# Mutating a minibinder against a Sphingomonas metallopeptidase

The target is the DUF4344 metallopeptidase from Sphingomonas, or possibly one domain of it. Its binding site combines a helical surface with neighboring loops, and an 83-residue minibinder meets it with helix 1, the following loop and helix 4.

Target sequence: MFKNLLAGAAAAFLAVIPQPSAAQTVVLPGALLLAGYRATCGPVDTMIQPINDIAAAYKGRIILHPRVLDLPRAQQLFWYTHECAHQIFGPGEAAADCWAVQQGKIQGWLTRDELAKLGGTMRYYPGDATHTDGAARVVAMDACFAR

Starting binder: MMEKIRMGIKAMKVNPQDEVSDEDVEKIYNLLKEADEKGDDFELTEEQKEFIMELFEIEDDEELENVFKMLKSQFKVLLDHGN

All structures and binding effects here are computed, not measured, and reflect how a structure prediction model judges the interface.

## N66->K

Binder N66, on helix 4, only grazes target I106. Upon N66->K, the complex is predicted to form far more readily, and the mutation is kept. Lysine also just brushes I106, so the contacts don't explain the gain.

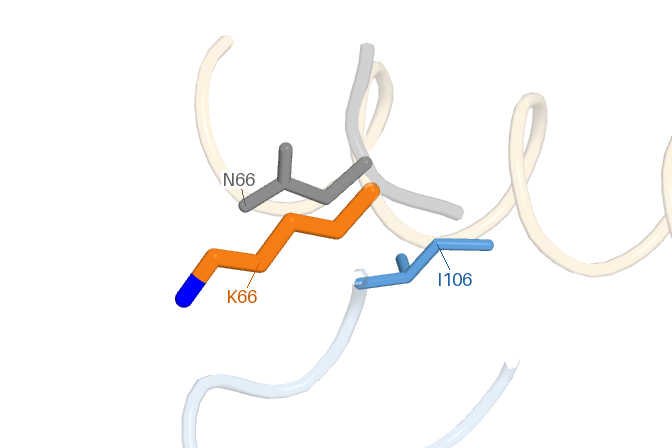
N66->K beside target I106, with the old side chain gray, the new one orange and the target blue. Only one of the repeated predictions is pictured each time, with dashes for its possible hydrogen bonds; the description keeps to bonds found in a majority of the models.

## Q74->F

Binder Q74, also on helix 4, rests against target F89. Honestly, the Q74->F mutant looks like an improvement in predicted binding, and it becomes the best design so far. Phenylalanine reaches both target I88 and F89, a greasy patch that probably prefers a hydrophobic partner to a polar amide.

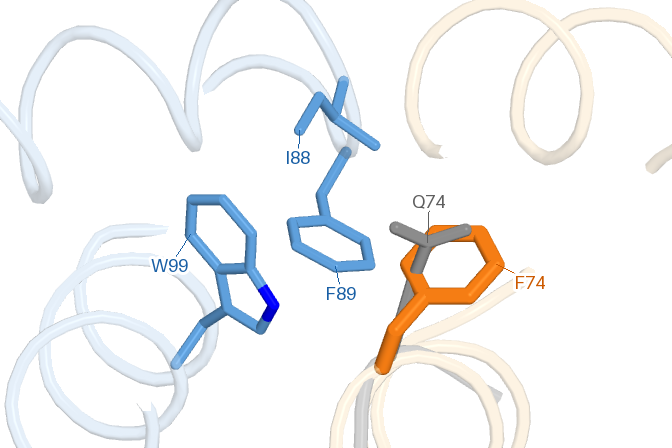
Q74->F with target I88, F89 and W99.

## N15->D

Binder N15, in the loop, lightly touches target R38. Seemingly, this mutant's predicted affinity matches that of the best design so far, so N15 stays. Aspartate could in principle pair with the arginine, but it finds no lasting contact.

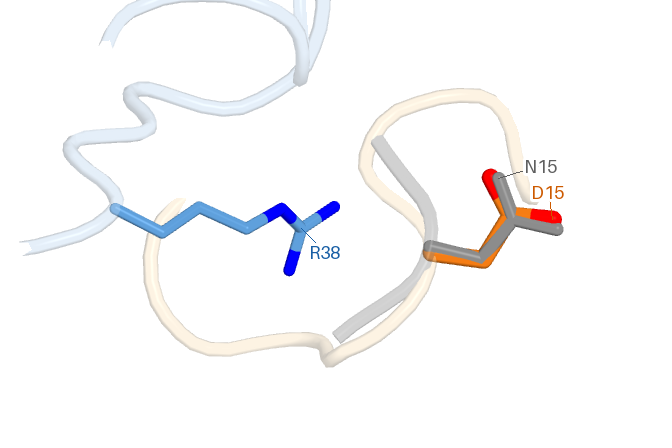
N15->D with target R38.

## M7->L and P16->H

Binder M7, on helix 1, lies against target P43, Q87 and I88, while binder P16, in the loop, meets target P29 and G42. Introducing both mutations leaves predicted affinity about level, and neither is kept.

Leucine retains only I88, and histidine adds P43. Binder A11 gains a backbone hydrogen bond with target G42, but binder K10 and V14 let go of target P43 and R38, respectively. The gains and losses may cancel.

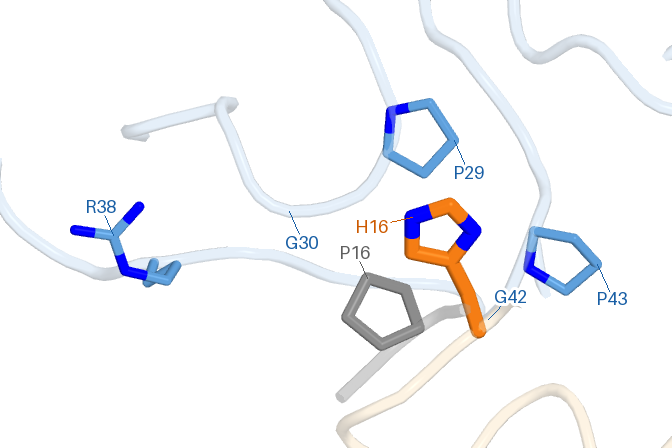
P16->H with target P29, G30, R38, G42 and P43.

## N15->D and E63->D

Binder N15 skims target R38, and binder E63, on helix 4, forms a salt bridge with target K3. Benchmarked against the best design so far, this double mutant ranks lower for predicted binding and is dropped. Neither aspartate holds on to the target. Since N15->D alone is neutral, the likely cause is that D63 is too short to keep the bridge.

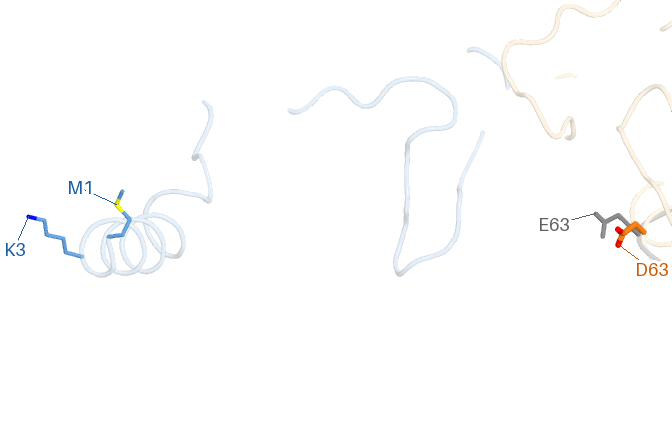
E63->D with target M1 and K3.

## Q17->L and K76->E

Binder Q17, in the loop, hardly reaches target P29, and binder K76, on helix 4, has no regular partner. With both mutations engineered in, the target is expected to find the binder a tighter partner, so both carry forward.

Leucine settles against the nonpolar rings of target P29 and P43, while glutamate forms a salt bridge with target R147. Either could account for the gain.

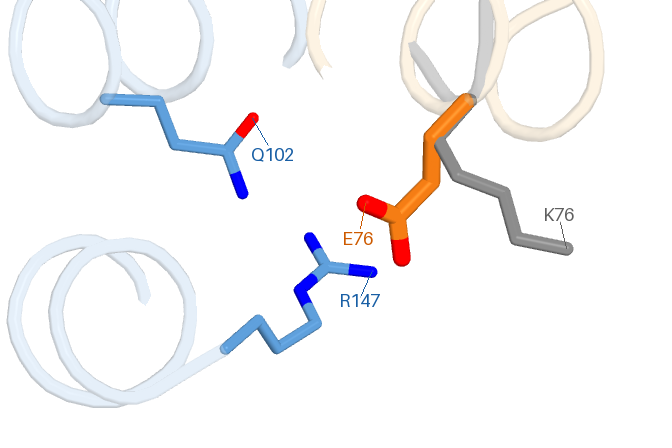
K76->E with target Q102 and R147.

## M7->Y and A11->N

On helix 1, binder M7 touches target C41, P43, Q87 and I88, and binder A11 sits against C41. Upon mutating both, the complex is predicted to form far less readily, and the pair is discarded.

Tyrosine trades target C41 for V44. Asparagine adds target I88 and a hydrogen bond to the G42 backbone. The larger side chains may crowd a close fit, though neither can be blamed alone.

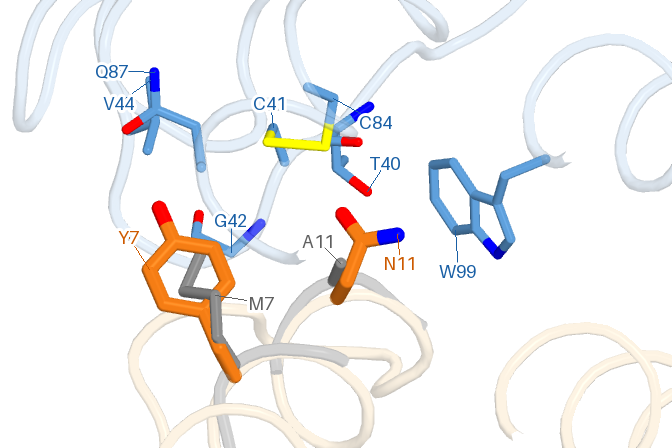
M7->Y and A11->N with target T40, C41, G42, V44, C84, Q87 and W99.

## L17->M and K69->H

Binder L17 contacts target P29 and P43, and binder K69, on helix 4, leans on target I106. This mutant looks like a step backward in modelled binding and is set aside.

Both replacements keep those partners. Elsewhere, binder V14 loses its backbone hydrogen bond to target R38, and binder S73 stops resting on target Q102. The binder may shift subtly, through either mutation.

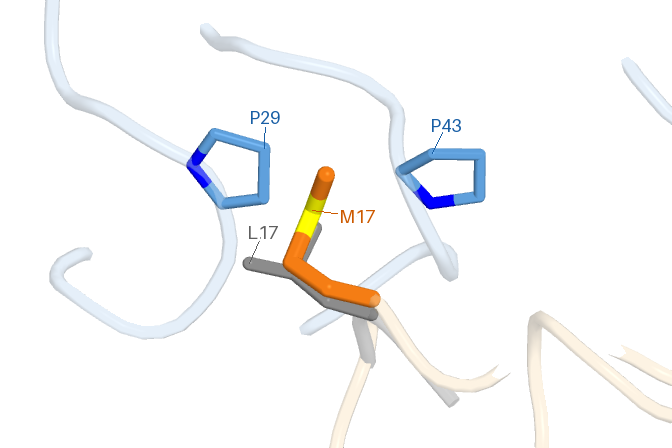
L17->M with target P29 and P43.

## A11->G and L17->K

Binder A11 nestles against target C41, and binder L17 against target P29 and P43. Compared with the best design so far, the double mutant's computed affinity is far lower, so neither mutation stays.

Glycine only skims target T40, C41 and G42, lysine makes no stable contact, and binder M7 loses target I88. Lost nonpolar packing is a plausible cause, and glycine may also loosen helix 1.

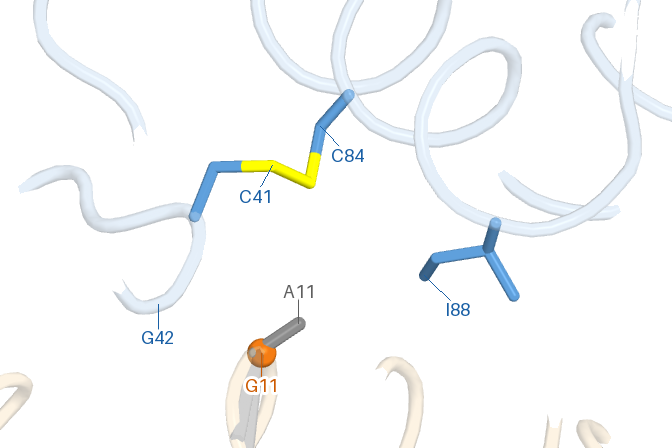
A11->G with target C41, G42, C84 and I88.

## A11->L

Here binder A11, which touches target C41, changes alone. Introducing A11->L sharply lowers predicted affinity, and alanine remains. Leucine reaches target C41, C84, I88 and W99, but touching more need not mean fitting better. Its bulk probably pushes helix 1 out of position.

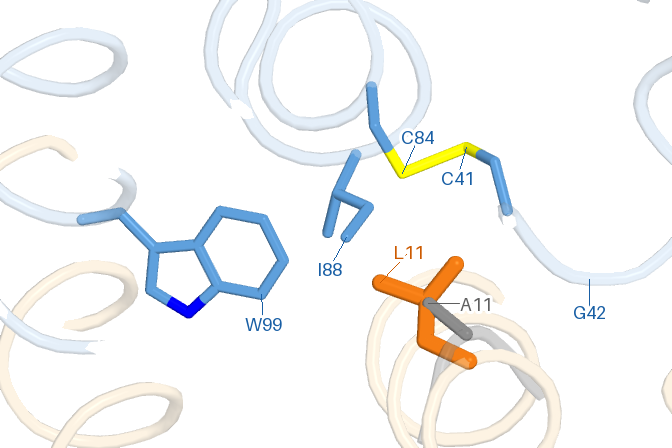
A11->L with target C41, G42, C84, I88 and W99.

## V14->N and F74->L

Binder V14, in the loop, makes a backbone hydrogen bond to target R38, and binder F74 covers target I88 and F89. Against the best design so far, this mutant ranks higher for predicted binding and takes its place.

Asparagine preserves the backbone bond, and leucine keeps only F89. Binder S73 and E76 gain hydrogen bonds to target Q103 and Q102, respectively. A smaller hydrophobic residue may let helix 4 seat better, though the two mutations aren't separated here.

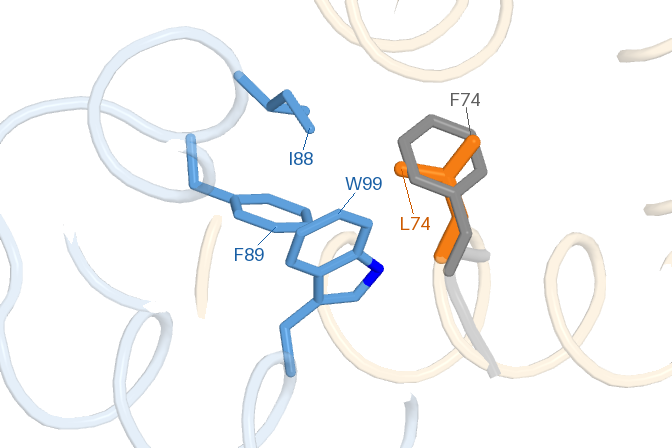
F74->L with target I88, F89 and W99.

## R6->K and N14->V

Binder R6, on helix 1, has no consistent target contact, while the backbone of binder N14 bonds to target R38. If both mutations are made, the target is expected to find an essentially unchanged partner, so neither is adopted.

Neither new residue engages the target steadily. Asparagine thus seems dispensable, which points tentatively to F74->L as the source of the previous gain.

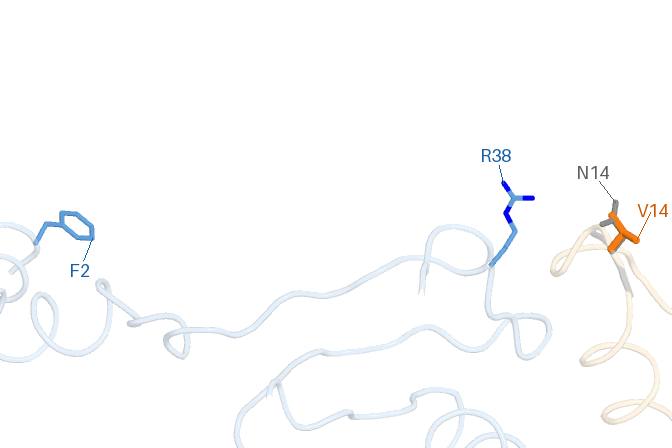
N14->V with target F2 and R38.

## E76->K

Binder E76 hydrogen-bonds to target Q102 and lies against target R147 in a salt bridge. Upon E76->K, the complex is predicted to form about as readily, and E76 stays. Lysine merely grazes R147, so glutamate's interactions apparently add little. That hints that Q17->L mattered more in the earlier pair.

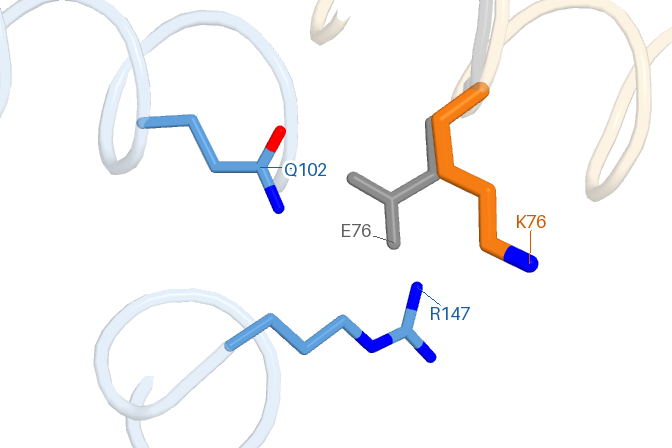
E76->K with target Q102 and R147.

## L17->I

Binder L17 rests on target P29 and P43. Honestly, L17->I looks like a wash in the prediction, and leucine is retained. Isoleucine has no persistent target contact, so packing against these prolines doesn't by itself explain what this position contributes.

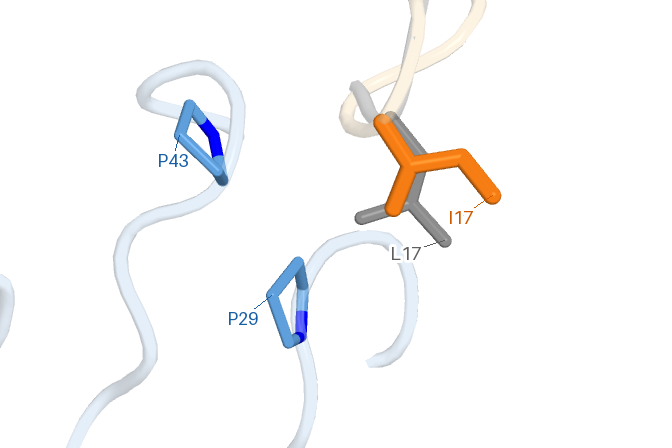
L17->I with target P29 and P43.

## A11->S

Binder A11 abuts target C41. The A11->S mutant's computed affinity seems the same as that of the best design so far, which keeps its alanine. Serine maintains the C41 contact, suggesting that small size matters more here than strict hydrophobicity.

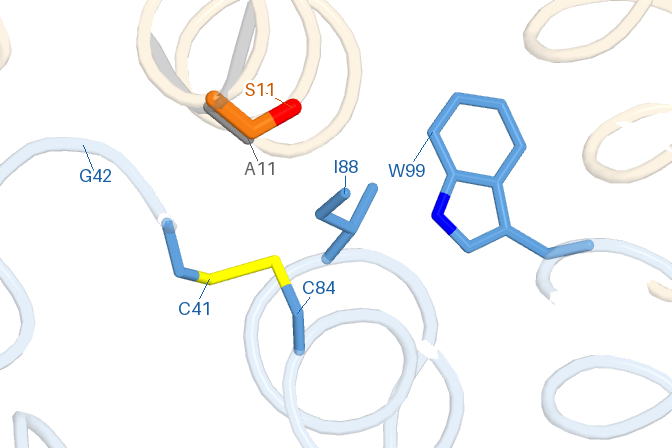
A11->S with target C41, G42, C84, I88 and W99.

## M7->I and H81->Y

Binder M7 now touches target I88, and binder H81, on helix 4, meets target A94 and A95. Introducing both mutations keeps predicted affinity about where it is, and neither carries forward. Isoleucine adds target Q87 and tyrosine adds target C98, while binder E76 loses its hydrogen bond to target Q102. The extra packing brings no evident benefit.

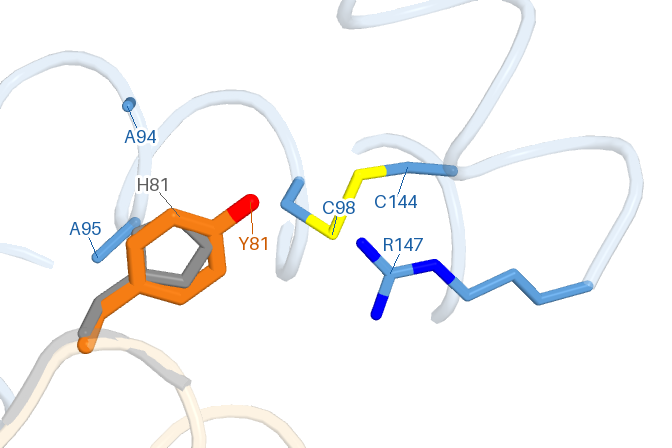
H81->Y with target A94, A95, C98, C144 and R147.

## What this target wants from a binder

The best design overall comes from the V14->N and F74->L mutant. Relative to the start, it carries V14->N, Q17->L, N66->K, Q74->L and K76->E. Its predicted binding is far better, and its interface is modelled with confidence.

Final binder: MMEKIRMGIKAMKNNPLDEVSDEDVEKIYNLLKEADEKGDDFELTEEQKEFIMELFEIEDDEELEKVFKMLKSLFEVLLDHGN

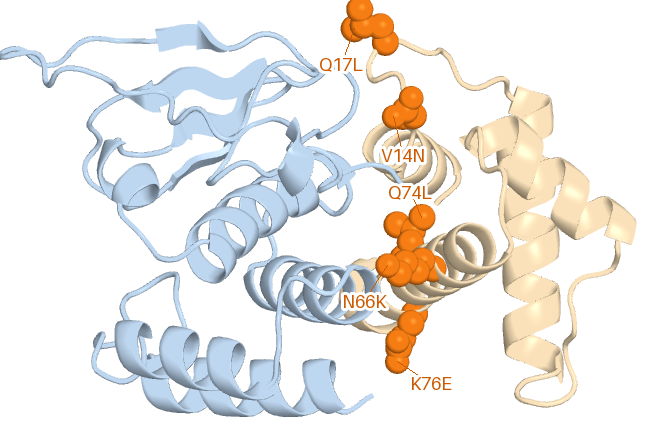
The final complex, with the target pale blue, the binder pale orange and side chains that differ from the start as orange spheres.

The predictions favor a hydrophobic face on helix 4. Binder L74, V77 and L78 gather around target F89, and binder M70 lies against target Q103, I106 and Q107. At binder position 74, phenylalanine beats glutamine, and leucine appears in the best design. Lysine is strongly favored over asparagine at 66, for reasons the contacts don't reveal, and glutamate appears preferable to aspartate at 63. The salt bridge from binder E76 to target R147 looks optional.

On helix 1, the predictions favor a small residue at binder position 11, alanine or serine, facing target C41. Methionine at 7 meets target I88, and leucine or isoleucine is tolerated there in the pairs tested. In the binder's loop, leucine and isoleucine serve equally at 17.

The clearest thing to avoid is bulk at binder position 11. The predictions also disfavor M7->Y with A11->N, A11->G with L17->K, and L17->M with K69->H, although those warnings apply to the pairs.